# Side-chain changes in a nanobody against chromosomal protein MC1

The target is chromosomal protein MC1, a small archaeal DNA-binding protein. The binder is a nanobody (VHH), numbered sequentially along its chain.

Target sequence: SNTRNFVLRDEEGNEHGVFTGKQPRQAALKAANRGDGTKSNPDVIRLRERGTKKVHVFKAWKEMVEAPKNRPDWMPEKISKPFVKKEKIEKIE

Starting binder: QVKLQESGGGLVQPGGSLRLSCASSVPLSYLVFTGWYRQAPGKQRELVAGIFNDGSLKYADSVKGRFTISRDDAKNTVFLQMNSLTTEDTAVYYCNAIKLVGGTLEQYWGQGTQVTVSS

The site on MC1 spans helical residues Q26, L29, K30, N33 and R34, strand residues F19, V65 and I79 to K81, and a loop containing P68, N70, R71, P72, W74 and M75. All structures and binding effects here are inferred by computation, not observed in experiments. Each mutant is built from and compared with the parent, the best design up to that point.

## Y30A, F33Y and T104S

In CDR1, binder Y30 hydrogen-bonds to the target's T20 backbone and rests against its K30, while binder F33 meets target W74. In CDR3, T104 hydrogen-bonds to target N70. Introduce Y30A, F33Y and T104S, and what you get is a large predicted decline in binding, so the parent stays. The mutant has no reliable pose, leaving the cause unclear.

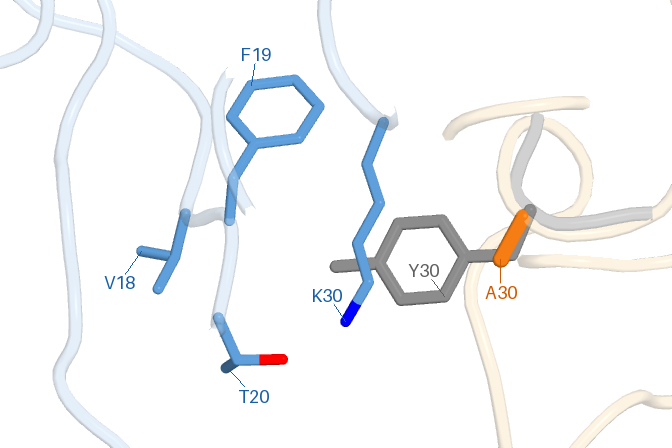
Y30A, overlaid on the parent's pose near target V18, F19, T20 and K30, with the old side chain gray, the new one orange and target residues blue. Here and below, any dashes link polar atoms that lie close in one sampled model; the text follows the consensus of the predictions, so the two can differ.

## I98Y, T104R and Q107Y

In CDR3, I98 lies against target P72, W74 and M75, T104 bonds to target N70, and Q107 grazes target P72. With I98Y, T104R and Q107Y, predicted association is on par with the parent, which is kept. Y98 retains the same partners, R104 touches target N70 without the hydrogen bond, and Y107 gains one to that residue's backbone. Gain and loss may cancel.

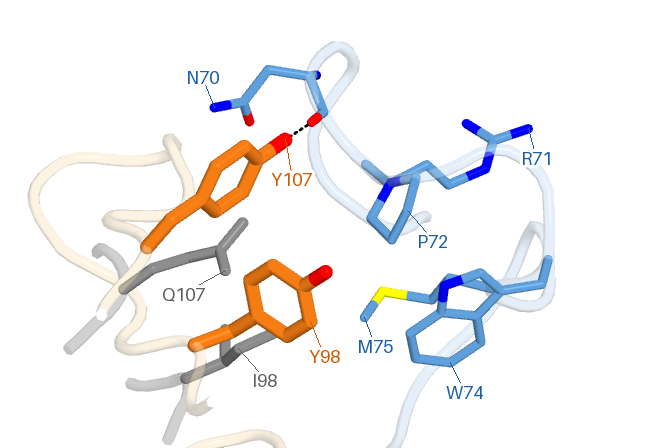
I98Y and Q107Y beside target N70, R71, P72, W74 and M75.

## S29A, N53G and Q107Y

Binder S29 makes a backbone hydrogen bond to target N33. N53, in CDR2, bonds to target N33 and the S80 backbone, and binder Q107 skims target P72. For S29A, N53G and Q107Y, the computed binding verdict is favorable, and this mutant becomes the parent.

A29 now leans on target K30, G53 only brushes target N33, and Y107 both bonds to the target's N70 backbone and meets its P72. Binder Y30 shifts to target Q26 and L29. Removing the side chain at 53 may let the loops settle better, though no change is isolated.

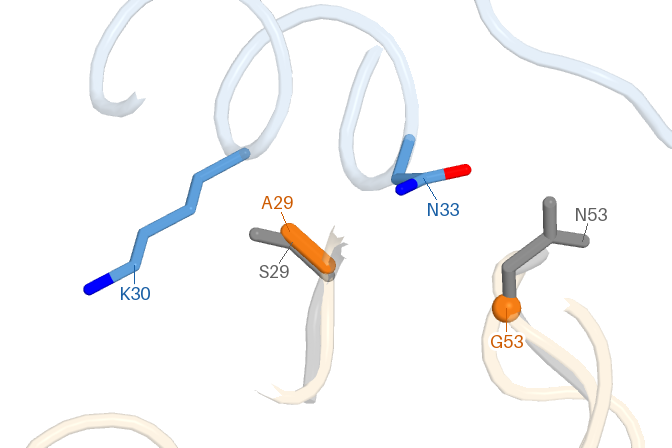
S29A and N53G near target K30 and N33, with the old binder overlaid on the new pose.

## Y30I and L105F

Binder Y30 bonds to target Q26 and touches L29. L105, in CDR3, contacts target P68, N70, R71 and M75. Against the parent, Y30I with L105F likely wins on predicted binding, and both are carried forward.

I30 keeps only nonpolar contact with target Q26. F105 retains leucine's partners and backbone hydrogen bond to target N70, and also reaches target A67, P72 and I79. The broader ring plausibly fills this largely hydrophobic hollow better, although I30 may contribute.

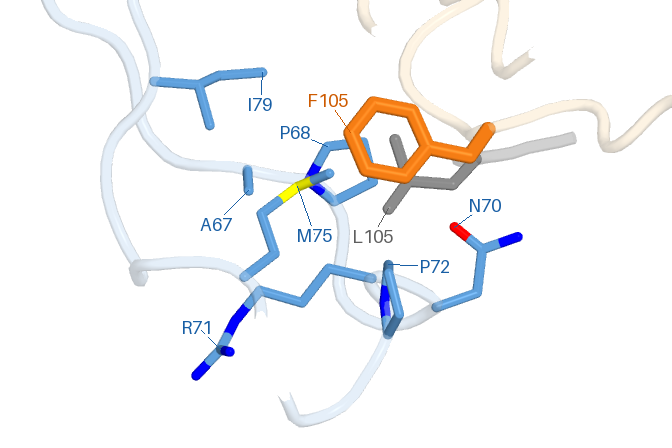
L105F among target A67, P68, N70, R71, P72, M75 and I79.

## D54Y, F105L and Y107H

D54, in CDR2, rests against target S80, binder F105 fills the hollow, and binder Y107 holds target N70 and P72. The D54Y, F105L and Y107H mutant is predicted to engage MC1 far less strongly than the parent, which stands. Y54 still meets target S80, but L105 gives up target A67, P72 and I79, and H107 loses the hydrogen bond. A looser grip on the target loop is a likely cause.

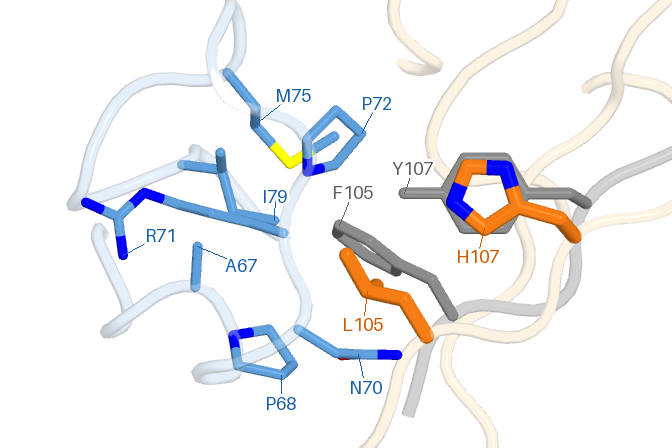
F105L and Y107H with target A67, P68, N70, R71, P72, M75 and I79.

## F33T, G53N and D54Y

Binder F33 touches target W74, the binder's G53 backbone bonds to target N33, and binder D54 meets target S80. With F33T, G53N and D54Y, modelled affinity is much lower, and the parent is retained. T33 and Y54 keep their partners, but N53 loses the bond, and binder P27 and A29 lose contacts with the target helix. Added bulk in CDR2 may displace CDR1.

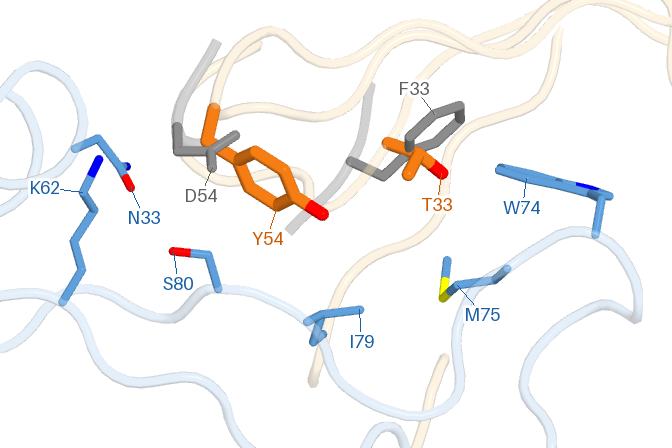
D54Y and F33T near target N33, K62, W74, M75, I79 and S80.

## I98P and Y107P

Binder I98 and Y107 both lie against target P72, and Y107 also bonds to the target's N70 backbone. Introducing I98P and Y107P brings a steep predicted decline in binding, so neither is adopted. Neither proline holds a lasting contact, and binder F105 loses its packing with target N70 and P72. Proline restricts the backbone and lacks an amide hydrogen, so CDR3 may be distorted.

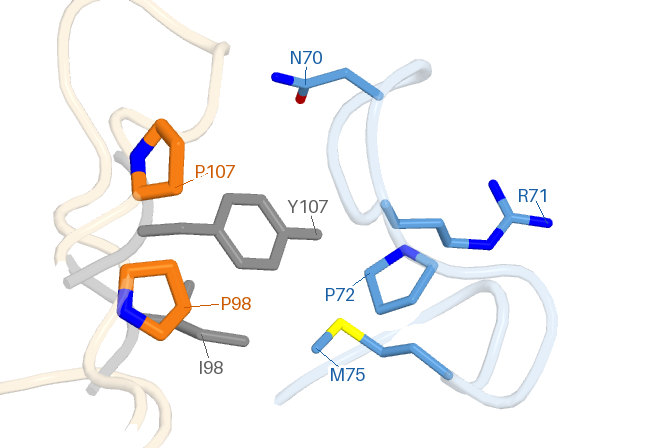
Y107P and I98P beside target N70, R71, P72 and M75.

## G53L and Y107G

Binder G53 bonds through its backbone to target N33, while binder Y107 holds target N70 and P72. For the mutant carrying G53L and Y107G, predicted association is heavily disfavored, and the parent remains. No dependable pose emerges. Crowding at 53 and loss of the ring at 107 are both possible causes.

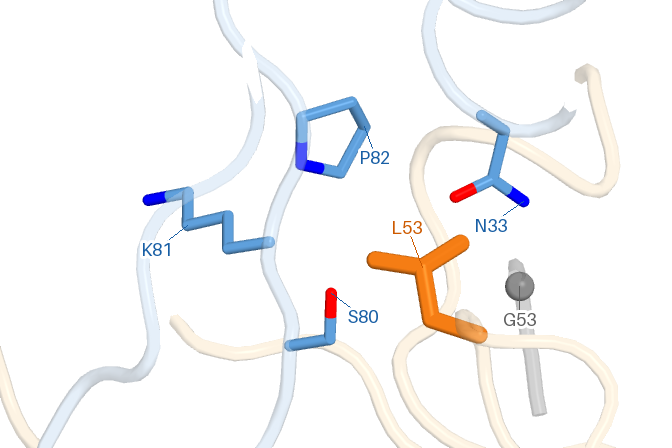
G53L near target N33, S80, K81 and P82.

## G53S, G103P and Y107G

Binder G53 bonds to target N33, G103 in CDR3 grazes target P68, and Y107 meets target N70 and P72. Looking at G53S, G103P and Y107G, the computed verdict is strongly unfavorable, leaving the parent in place. S53 bonds to the target's S80 backbone instead, P103 still grazes target P68, and G107 has no stable contact. Binder F52, I98 and T104 also lose contacts with the target loop, which the serine's new bond apparently cannot offset.

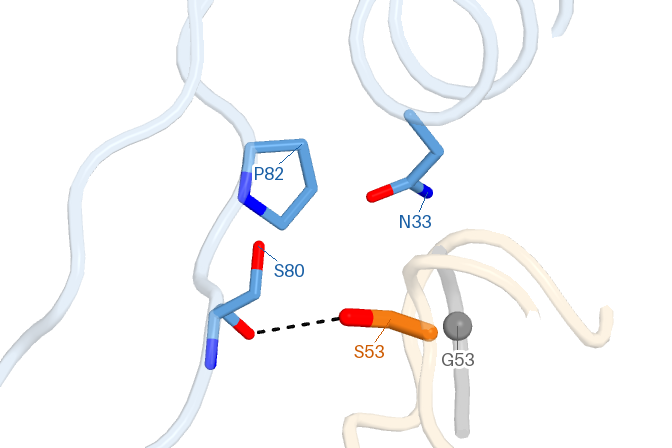
G53S beside target N33, S80 and P82.

## F33V, D54Y and T104L

Binder F33, D54 and T104 contact target W74, S80 and N70, respectively. Against the parent, F33V, D54Y and T104L likely lose by a wide margin on predicted binding and are dropped. V33 still touches target W74, and Y54 reaches target P82 and makes a backbone bond to N33, but L104 loses its hydrogen bond. Binder P27 and A29 again lose helix contacts, suggesting that bulk at 54 or a smaller residue at 33 unsettles CDR1.

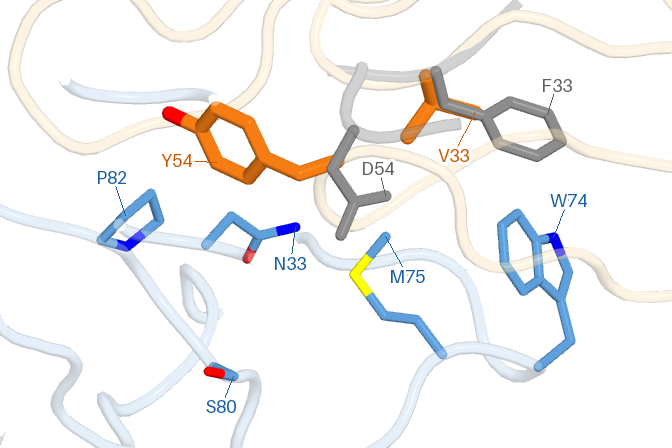
D54Y and F33V near target N33, W74, M75, S80 and P82, with the old binder overlaid on the new pose.

## I30Y, T104L and Y107H

Binder I30 touches target Q26, while binder T104 and Y107 both bond to target N70. The I30Y, T104L and Y107H mutant is modelled as engaging MC1 less strongly, so the parent holds. Y30 regains its bond to target Q26 and contact with L29, but both bonds to target N70 from 104 and 107 disappear. The loop's losses seem to outweigh any gain at the helix.

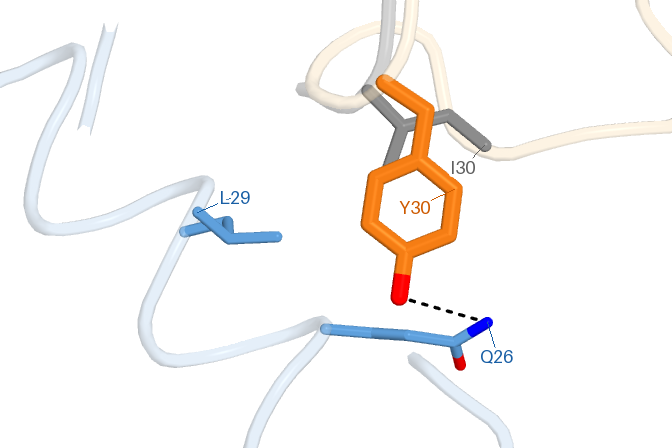
I30Y beside target Q26 and L29.

## F33W and G53A

Binder F33 lies against target W74, and binder G53 bonds to target N33. With F33W and G53A, predicted affinity is lower, and the parent is unchanged. W33 finds no additional partner, and the backbone bonds to target N33 from binder positions 29 and 53 both vanish. Even a methyl group may be unwelcome at 53, though the larger ring could also be responsible.

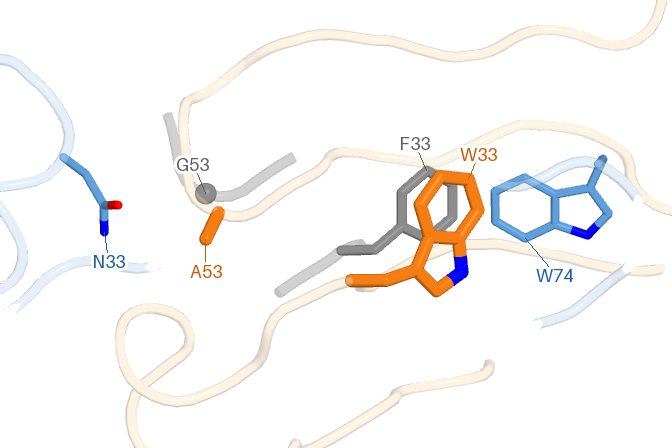
F33W and G53A with target N33 and W74.

## P27G and G53P

P27, in CDR1, rests against target Q26, and binder G53 bonds to target N33. Make P27G and G53P, and predicted binding falls sharply, so the parent stays. G27 has no persistent contact, P53 merely skims target N33 and S80, and binder D54 leaves target S80. Loosening CDR1 while stiffening CDR2 may spoil the fit.

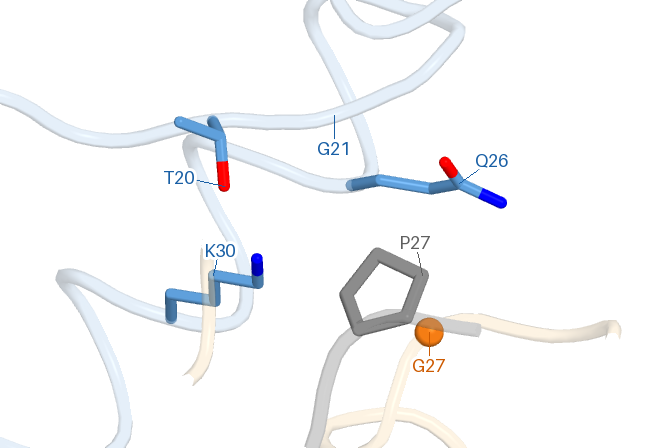
P27G near target T20, G21, Q26 and K30.

## I98L, L100Y and G103T

In CDR3, I98 touches target P72, L100 lies against target P68 and K81, and G103 grazes target P68. For the binder carrying I98L, L100Y and G103T, predicted association is favored, making it the new parent.

All three keep their partners, although tyrosine may cover the proline ring and lysine chain more fully. Elsewhere, binder P27 reaches target F19, the binder's D54 backbone bonds to target N33, and framework D73 forms a salt bridge with target K30. Binder A29 and T104 lose their hydrogen bonds. The benefit may come from a slight repositioning of the whole binder.

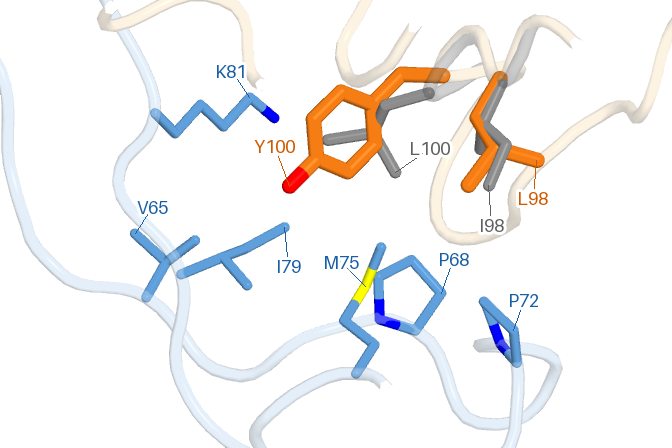
L100Y and I98L among target V65, P68, P72, M75, I79 and K81.

## V32T and T103S

V32, in CDR1, only brushes target I79, as binder T103 does target P68. For V32T and T103S, the computed binding verdict is neutral, and the parent is kept. Both contacts stay marginal, which may explain the tolerance. Binder Y100 gains target V65, I79 and a bond to the E66 backbone, while binder I30 loses target Q26.

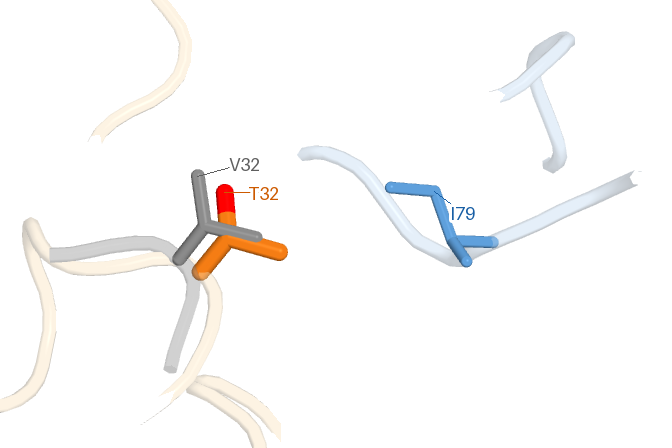
V32T beside target I79.

## A29K, L98R and Y100S

Binder A29 meets target K30, L98 meets target P72, and Y100 meets target P68 and K81. Against the parent, A29K, L98R and Y100S likely lose heavily on predicted binding, and none is kept. No pose can be trusted. Chemistry suggests that the added positive charges suit this basic surface poorly and that serine is too small to replace the ring.

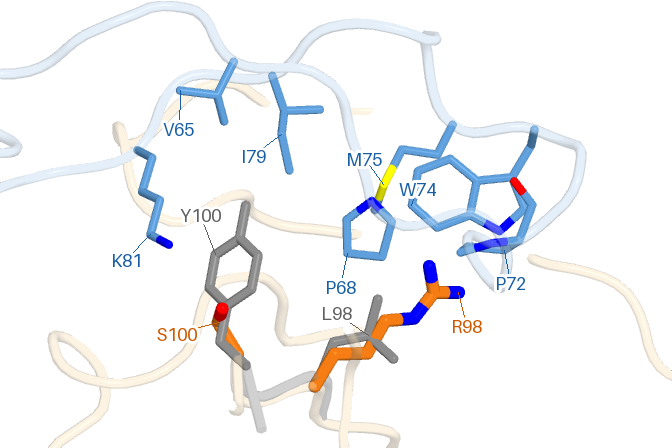
Y100S and L98R, overlaid on the parent's pose near target V65, P68, P72, W74, M75, I79 and K81.

## I30P, G53N and T103I

Binder I30 touches target Q26, while binder G53 and T103 now just skim target N33 and P68. The I30P, G53N and T103I mutant is predicted to engage MC1 much less strongly, so the parent stands. N53 gains contact and a backbone bond with target N33, but binder D54 loses its own bond there. I103 stays marginal, P30 hardly reaches target Q26, and binder P27 leaves target F19 and Q26, suggesting that CDR1 is disturbed.

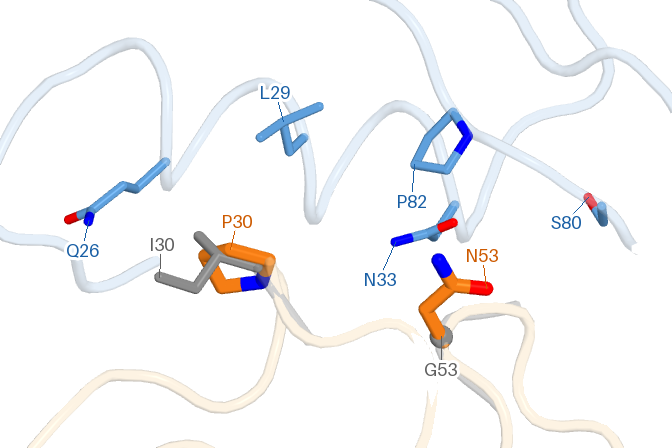
G53N and I30P near target Q26, L29, N33, S80 and P82.

## D54S and Y100N

The binder's D54 backbone bonds to target N33, and its Y100 covers target P68 and K81. With D54S and Y100N, modelled affinity is far lower, and the parent is retained. Both smaller residues make only glancing contacts, and the salt bridge from binder D73 to target K30 disappears. Binder T104 regains its bond to target N70, which apparently cannot make up for these losses.

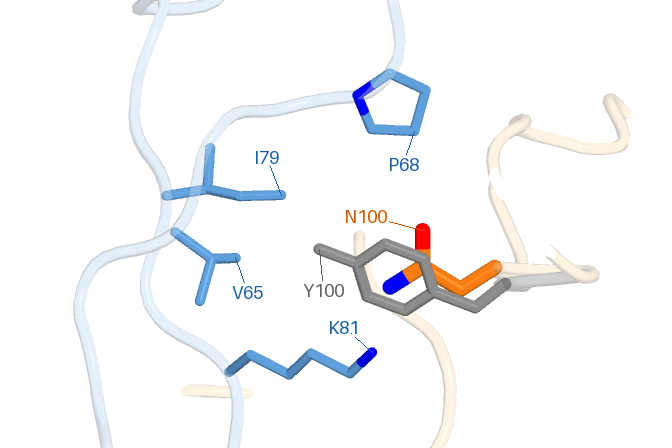
Y100N near target V65, P68, I79 and K81.

## The resulting design and what MC1 wants

The best design overall carries S29A, Y30I, N53G, I98L, L100Y, G103T, L105F and Q107Y. It is predicted to bind far better than the start, with a confidently modelled interface.

Final binder: QVKLQESGGGLVQPGGSLRLSCASSVPLAILVFTGWYRQAPGKQRELVAGIFGDGSLKYADSVKGRFTISRDDAKNTVFLQMNSLTTEDTAVYYCNALKYVGTTFEYYWGQGTQVTVSS

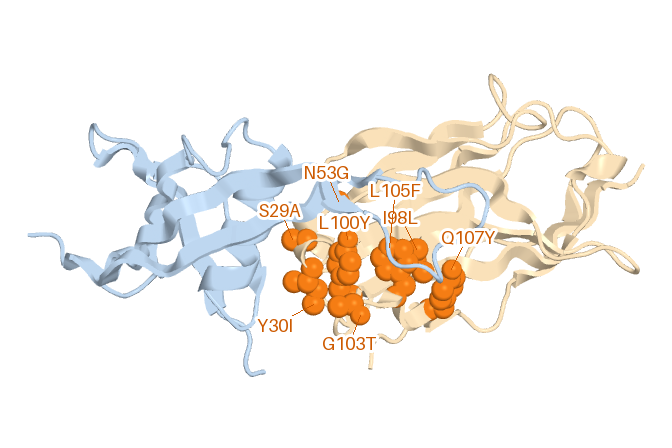
The whole final complex, with the target pale blue, the binder pale orange and side chains that differ from the start as orange spheres.

Because changes always came in groups, individual preferences are inferences. At the target's P68 to M75 loop, the predictions favor a hydrophobic, aromatic CDR3: phenylalanine at 105 in the hollow, tyrosine at 100 against target P68 and K81, tyrosine at 107 bonding to the target's N70 backbone, and leucine or a similarly hydrophobic residue at 98. Target W74 is enclosed by binder F33, Y37, L47, F52 and K58. Only F33 among these is varied, and every mutant replacing it is predicted to bind worse.

At the target helix, the predictions favor nonpolar P27, A29 and I30 in the binder, with glycine at 53 and aspartate at 54 near target N33. Binder D73 pairs with target K30 and R34, while framework R71 sits near the like charge of target R34, an untested possible liability. Binder positions 32 and 103 accept small polar residues, and the hydrogen bond from 104 appears dispensable.

The predictions argue against any side chain at 53, tyrosine at 54, small polar residues at 100, losing tyrosine at 107, new prolines in the contacting loops, and positive charge at 29 and 98.